The starting design is a nanobody of 118 residues, modelled against a DUF2087 domain-containing protein from a Gammaproteobacteria bacterium. All structures here are computed, and every outcome is a prediction from a modelled interface rather than a measurement.

Target: MDRTATEGILRRLLKGGRMRRLPRSRKDTEVFLAIAALSFHPRGILAEADINEHLTEWLEPFASIDHVTLRRCLVDHGMLLRDAAGNNYRANQAVISKAIEPDVRSLLPGDILDALERERAERKRATGQAERDVS

Starting nanobody: QVQLVQSGGGLVQAGGSLRLSCAASVRIDSLYFMGWYRQAPGKQRELVADIYRGDITDYADSGKGRFTISRDNAKNTVYLQMNRLKPEDTAVYYCHADESPSLDGIAWGQGTQVTVSS

Here is the predicted structure of the unmutated complex.
């Protein structure tokens, strides 16, 4: 999926504000998980604590999703590889590349949410100005 | 278990080039991925370049445009060509590989020092 199409999906997922759960559809879930996994680039092999810290920080601007749930879904979908003990993790670029193009890494869900919130605020100001002008 | 034997490396002046080699004890076309990590003093081991089954490659930003990963299936060897080397490329470089999409079978080479003088 190219950058433009991926941005469209993120805008739809964030249209109602912060995400509170993972996407409902299989396609949206795979794309979202691929974006999350791509956010680790170019970090290599990481301990579980580093994965948790990264996902917590990555989610904070745009979502109220449990980072442990996200980490498990990333592993279950093959977006992250790990050892059986859960000591070491890494992004699986082979699976990520099937879902999204590399330039998607420049899409930041927090920036997209901020843009959507600014657009909503502009519409409210325009509406409020029109109401005052009529009255 | 896959055995990895590294060669290449050494001391080079900034702007120079080196080619690192990593020979595997098994056919490399059976491996899920092979690649290179590096570790500078006081830093964590970080990705340099990976090559996956199906010729998917991945490069860290630090070496992008200067480093090229390639493989020679006939020699069971993966190469890292490093051009326009900088002092910040100084590190121990580690080859790694795994037969499966899990980290339980990951193998590491012995490491080779690359030193880039200014």
């Amino acid at each position: 999926m190219d950058r433009t199409a991926t941005e469209g999906i993120l805008r739809r997922l964030l249209k109602g504000g912060r995400m509170r759960r993972l996407p409902r559809s299989r396609k949206d879930t795979e794309v979202f998980l691929a974006i999350a996994a791509l956010s680790f680039h170019p970090r290599g092999i990481l301990a579980e604590a580093d994965i948790n810290e990264h996902l917590t920080e990555w989610l904070e601007p745009f979502a109220s999703i449990d980072h442990v749930t996200l980490r498990r879904c990333l592993v279950d979908h093959g977006m992250l590889l790990r050892d059986a003990a859960g000591n070491n993790y890494r992004a699986n670029q082979a699976v990520i590349s099937k879902a999204i193009e590399p330039d998607v890494r420049s899409l930041l869900p927090g920036d997209i949410l901020d843009a959507l919130e600014r657009e909503r605020a502009e519409r409210k100001r325009a509406t409020g100005q029109a109401e005052r002008d009529v009255s | 278990q896959v055995q990895l034997v590294q060669s290449g490396g050494g001391l080079v002046q900034a702007g120079g080039s080196l080619r690192l080699s990593c020979a595997a004890s098994v056919r490399i076309d059976s491996l899920y991925f092979m690649g290179w990590y590096r570790q500078a003093p006081g830093k964590q081991r970080e990705l340099v370049a990976d090559i996956y089954r199906g010729d998917i490659t991945d490069y860290a930003d630090s070496g992008k445009g200067r480093f090229t990963i390639s493989r020679d299936n006939a020699k069971n060897t993966v190469y890292l060509q490093m051009n326009r080397l900088k002092p910040e490329d100084t590190a121990v470089y580690y080859c790694h590989a795994d037969e499966s999409p899990s980290l339980d079978g990951i193998a590491w080479g012995q490491g080779t020092q690359v030193t880039v003088s200014s």

Residues are numbered sequentially along each chain, not by an antibody scheme. The nanobody's CDR3 lies against the target's strands, its CDR2 meets the target helix carrying Gln93 and Ala94, and its framework touches the target loop from His41 to Ile45. Binder Phe33, Tyr37, Asp50 and Tyr52 gather around target Arg90.

The first design is D58A+Y59F, in CDR2. Asp58 hydrogen-bonds to target His41 and packs on Gln93, while Tyr59 bonds to His41 through its backbone. The predicted verdict is a loss. Ala58 still meets Gln93, but Phe59 only grazes His41, and the disappearance of both hydrogen bonds probably explains the result.

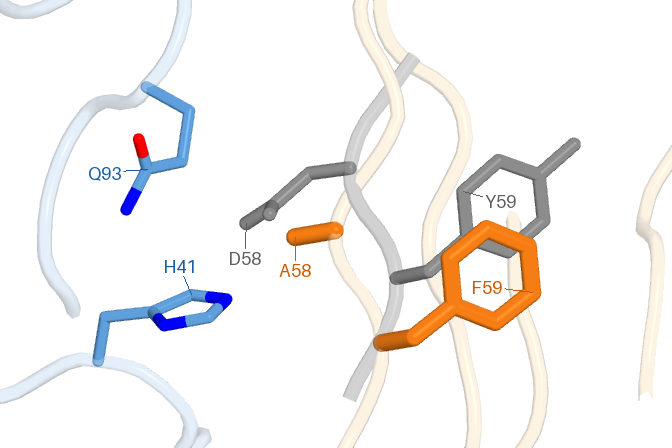
D58A+Y59F beside target His41 and Gln93, with old side chains gray, new ones orange and target residues blue. Each close-up shows one of several predicted models, with close polar atoms joined by dashes; the discussion ignores those that don't recur across predictions.

D58T changes only the aspartate that touches target His41 and Gln93. As a result, predicted affinity falls. Threonine keeps the Gln93 contact but makes no bond to His41, suggesting that the carboxylate is the better partner for this histidine.

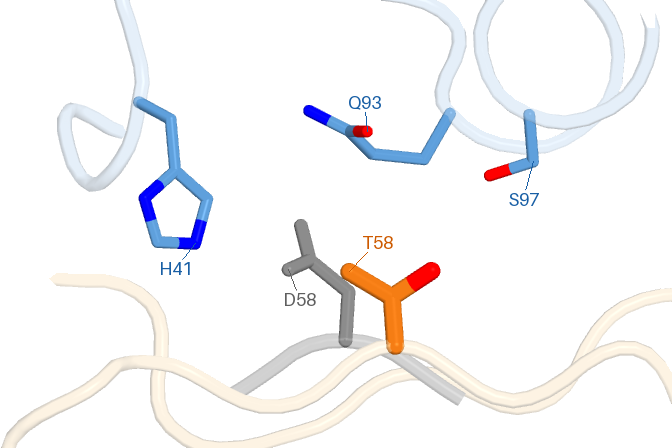
D58T with target His41, Gln93 and Ser97.

I56L+D98L alters CDR2 Ile56, which rests on target Ala94, and CDR3 Asp98, which has no steady contact. The variant is predicted to bind more strongly than the start and becomes the running best. Leu56 stays on Ala94, and Leu98 brushes target Leu81. Replacing a charge near that hydrophobic residue may help, but neither mutation is tested alone.

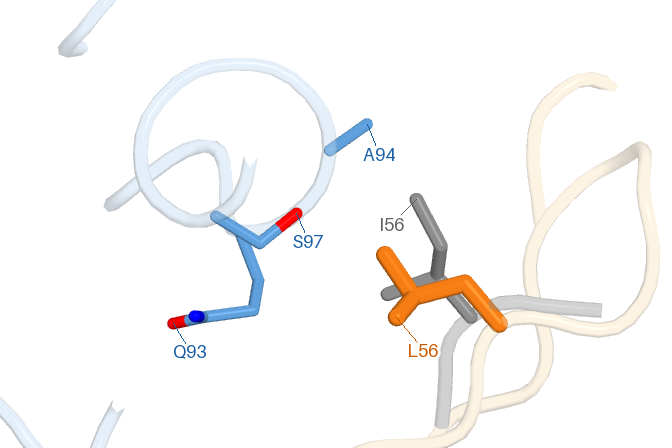
I56L with target Gln93, Ala94 and Ser97.

S30T adds a methyl group to a CDR1 serine that has no steady target contact. The computed verdict is neutral. Thr30 also stays clear of the target, and the mutation is not kept.

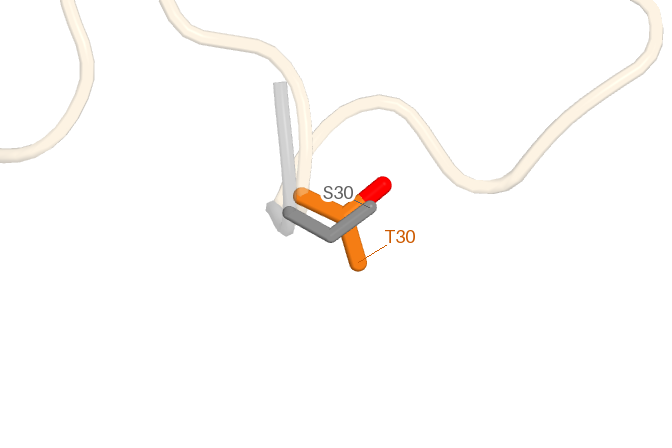
S30T, with no target residue near enough to draw.

D58T+P101L again replaces the aspartate bonded to target His41, along with a CDR3 proline that grazes target Leu81. Predicted affinity rises, and both mutations are carried forward. Thr58 touches only Gln93, while Leu101 packs against Leu81. Since D58T alone hurt the starting design, this hydrophobic contact is the likelier source of the gain, though P101L is never isolated. The gain comes despite binder Asp104 now lying near the like charge of target Asp83.

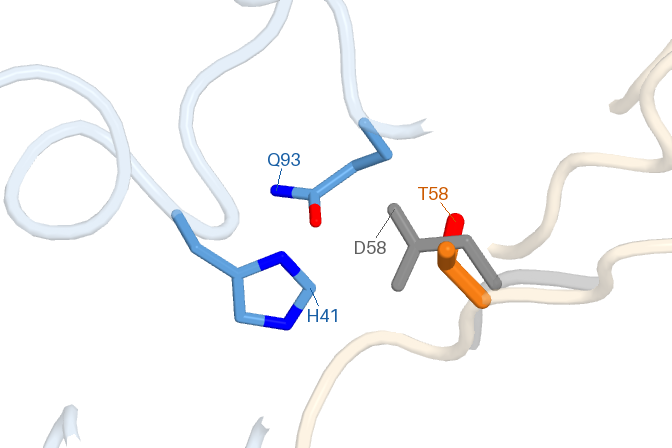
D58T with target His41 and Gln93.

Y32L+L98N changes CDR1 Tyr32, which packs against and hydrogen-bonds to target Asn92, and Leu98, at the edge of target Leu81. The variant is predicted to bind far less strongly than the running best. Neither new residue holds a steady contact. Leucine lacks tyrosine's reach and hydroxyl, and polar asparagine offers little to Leu81, so either could contribute.

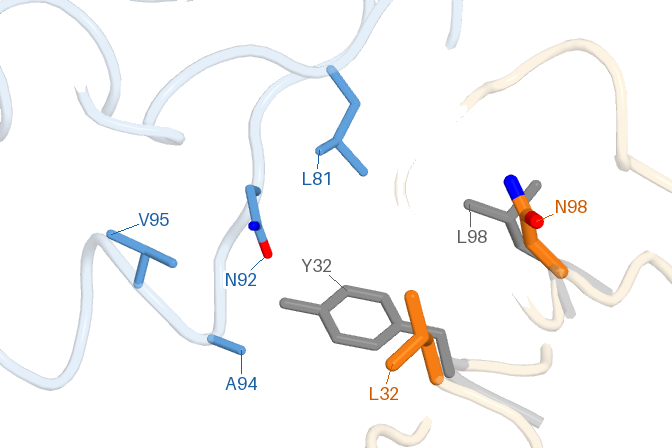
Y32L+L98N with target Leu81, Asn92, Ala94 and Val95.

L56V+L98I puts β-branched residues in place of two leucines. In the running best, Leu56 lies along target Gln93, Ala94 and Ser97, and Leu98 skims Leu81. The predicted verdict is a large loss. Both positions lose steady contact, which suggests that length and shape matter here as well as hydrophobicity.

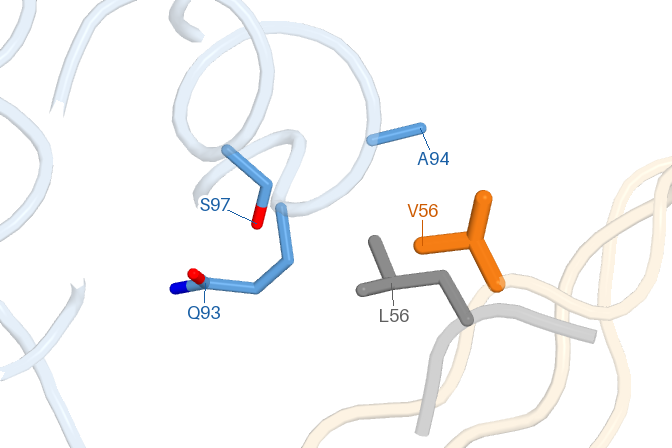
L56V with target Gln93, Ala94 and Ser97.

L56F+D104E enlarges the same helix-facing leucine and lengthens CDR3 Asp104, which touches target Asp83 and hydrogen-bonds to the backbone of Ala84. Modelled affinity drops. Phe56 meets the same helix residues, and Glu104 keeps the hydrogen bond, packs on Asp83 and Ala84, and eases the close approach of like charges. These contacts do not explain the loss.

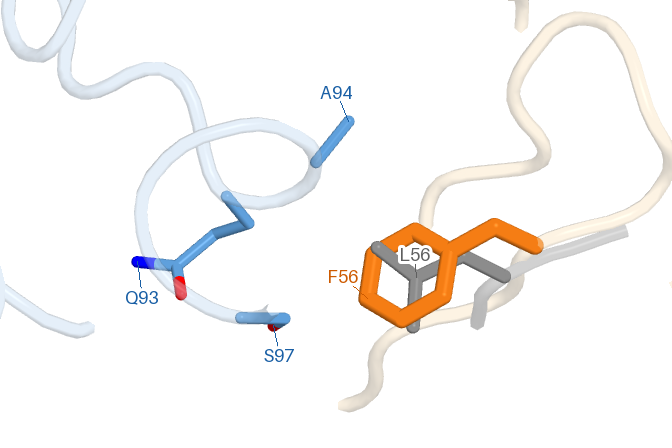
L56F with target Gln93, Ala94 and Ser97.

S102F+L103F places two aromatic rings in CDR3. Ser102 lightly touches target Arg82, Asp83 and Ala84. Leu103 nestles among target Leu81, Arg82, Asp83, Asn88, Tyr89 and Arg90, with a backbone-to-backbone hydrogen bond to Arg82. The variant is expected to bind far more weakly than the running best. It has no reliable modelled position, so its contacts cannot be read, but the rings may overfill a closely fitted site.

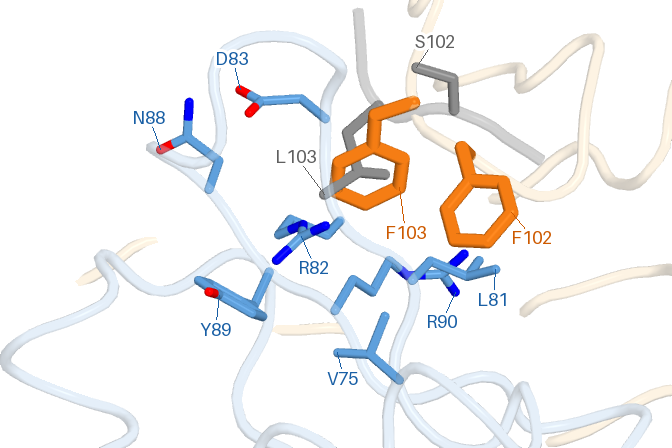
S102F+L103F with target Val75, Leu81, Arg82, Asp83, Asn88, Tyr89 and Arg90.

D50T+L103K replaces CDR2 Asp50, which forms a salt bridge with target Arg90, and the enclosed Leu103. The computed verdict is a large loss, and the binding arrangement becomes uncertain. Threonine cannot form a salt bridge, and lysine would bring positive charge near that same arginine. Either change could be responsible.

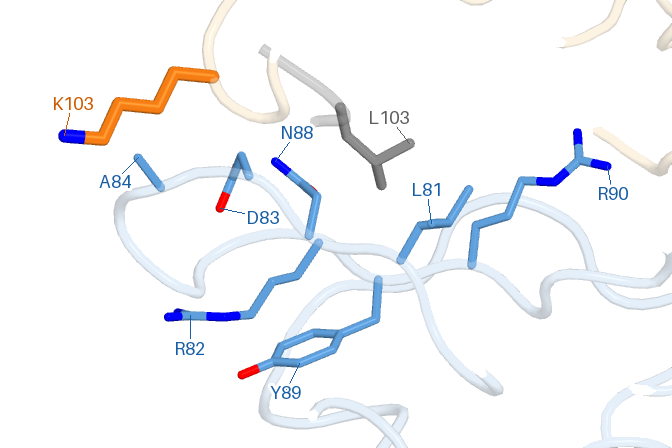
L103K, laid onto the earlier design's pose, with target Leu81, Arg82, Asp83, Ala84, Asn88, Tyr89 and Arg90.

H96Y+L103W enlarges CDR3 His96, which just reaches target Arg90, and Leu103, seated against the target's strands. Predicted affinity falls sharply, with no dependable placement of the nanobody. Every replacement of Leu103 so far has fared this way, suggesting a site suited to a moderate aliphatic side chain, although each came with a second mutation.

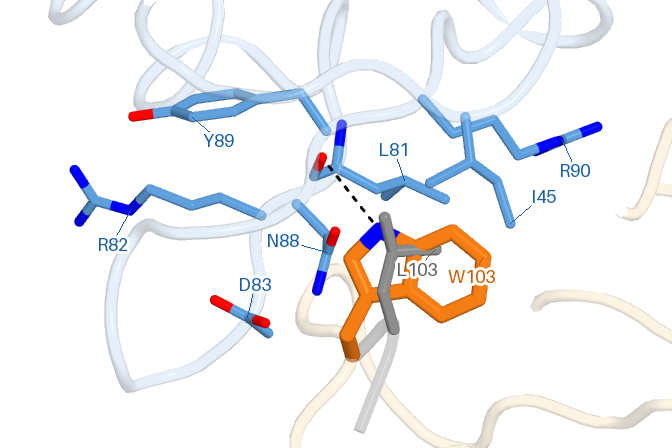
L103W with target Ile45, Leu81, Arg82, Asp83, Asn88, Tyr89 and Arg90.

D50I+L56F changes the salt-bridge partner of target Arg90 and the leucine on the target helix. The variant is predicted to bind far less strongly than the running best and settles into no convincing position. Phe56 allowed a defined interface in L56F+D104E, so suspicion falls mainly on Ile50, which cannot balance the arginine's charge.

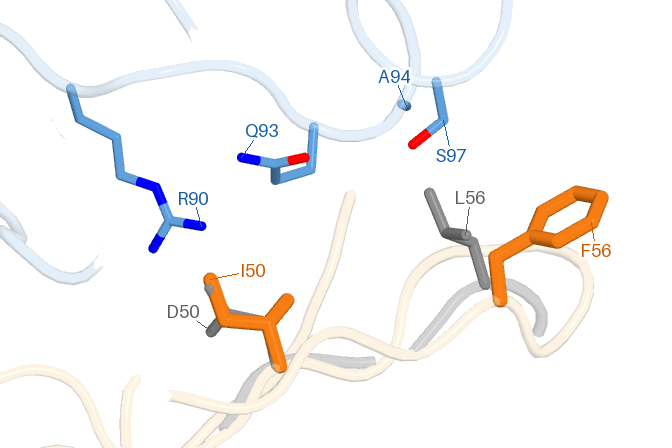
D50I+L56F, laid onto the earlier design's pose, with target Arg90, Gln93, Ala94 and Ser97.

Y59V+D104A replaces Tyr59, whose backbone bonds to target His41, and Asp104, which bonds to the backbone of target Ala84. The predicted verdict is a large loss, again without a trustworthy arrangement. Alanine removes the repulsion with target Asp83 but has no side-chain hydrogen-bonding group, and valine may disturb the CDR2 backbone. Their effects cannot be separated.

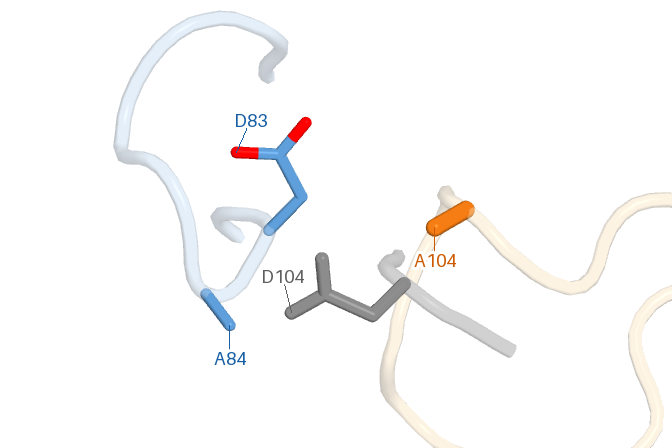
D104A with target Asp83 and Ala84.

S100G removes a CDR3 side chain that has no steady target contact. Predicted affinity improves, and the mutation joins the running best. Gly100 makes no steady contact either, so contacts do not account for the gain. Glycine's backbone freedom may help the loop seat its neighbors Leu101 and Leu103.

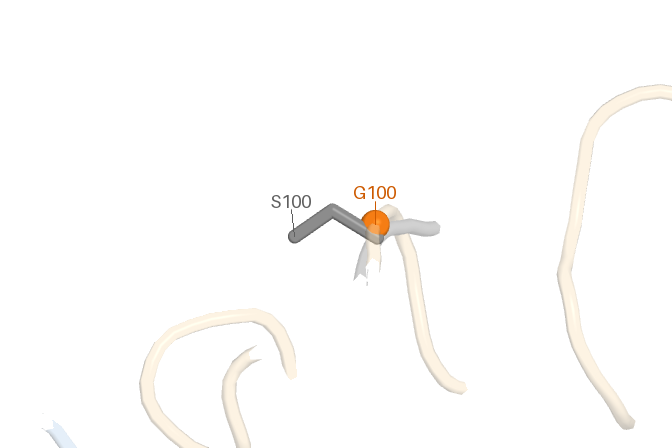
S100G, with no target residue near enough to draw.

Y59H exchanges the ring of the residue whose backbone bonds to target His41. The variant is predicted to bind about as strongly as the running best and is not kept. His59 only grazes His41, so that hydrogen bond appears dispensable in this setting.

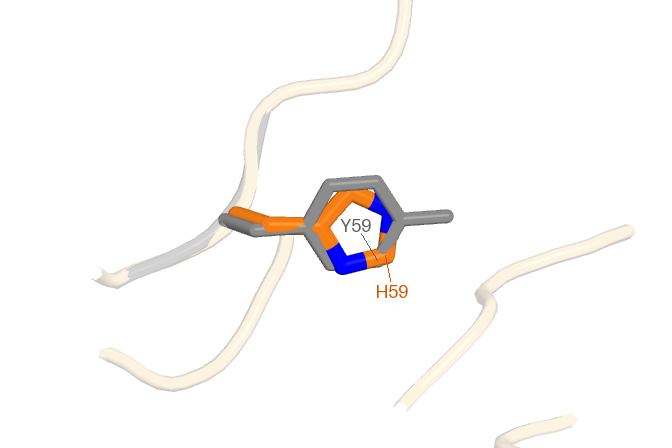
Y59H, with no target residue near enough to draw.

The best design overall is I56L+D58T+D98L+S100G+P101L. It has a confidently modelled interface and is predicted to bind far better than the start.

Final nanobody: QVQLVQSGGGLVQAGGSLRLSCAASVRIDSLYFMGWYRQAPGKQRELVADIYRGDLTTYADSGKGRFTISRDNAKNTVYLQMNRLKPEDTAVYYCHALEGLSLDGIAWGQGTQVTVSS

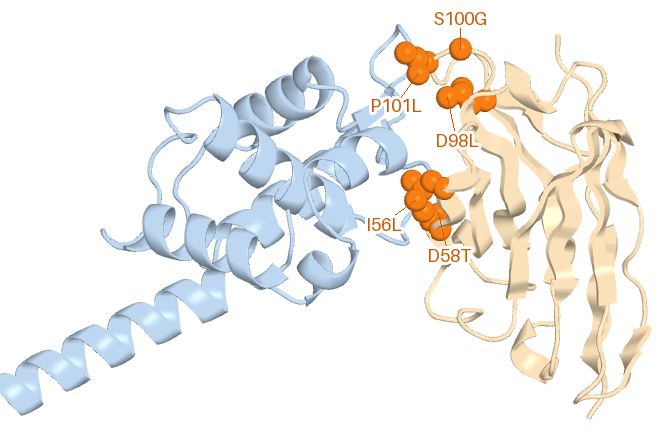
The final complex, with the target pale blue, the binder pale orange and side chains that differ from the start as orange spheres.

Against this target, the predictions favor a binder with leucine at 103 against the strands and an acidic residue at 50 paired with target Arg90, flanked by the aromatic Phe33 and Tyr52. They favor hydrophobic cover for target Leu81 from Leu101, with glycine just before it and leucine retained at 98. Along the target helix and the approach to it, the preferred binder residues are Leu56 beside Gln93 and Tyr32 bonded to Asn92. Binder Asp104 keeps a hydrogen bond to target Ala84, and the untested binder Asp61 keeps a salt bridge with target Arg105. Positions 30 and 59 tolerate threonine and histidine respectively, while losing Asp58 alone carries a cost.

The predictions disfavor aromatic or charged residues at 103, uncharged residues at 50, valine or phenylalanine at 56, and removal of the hydrogen-bonding side chains at 32 and 104. These cautions come from paired mutations, so each is an inference about its position.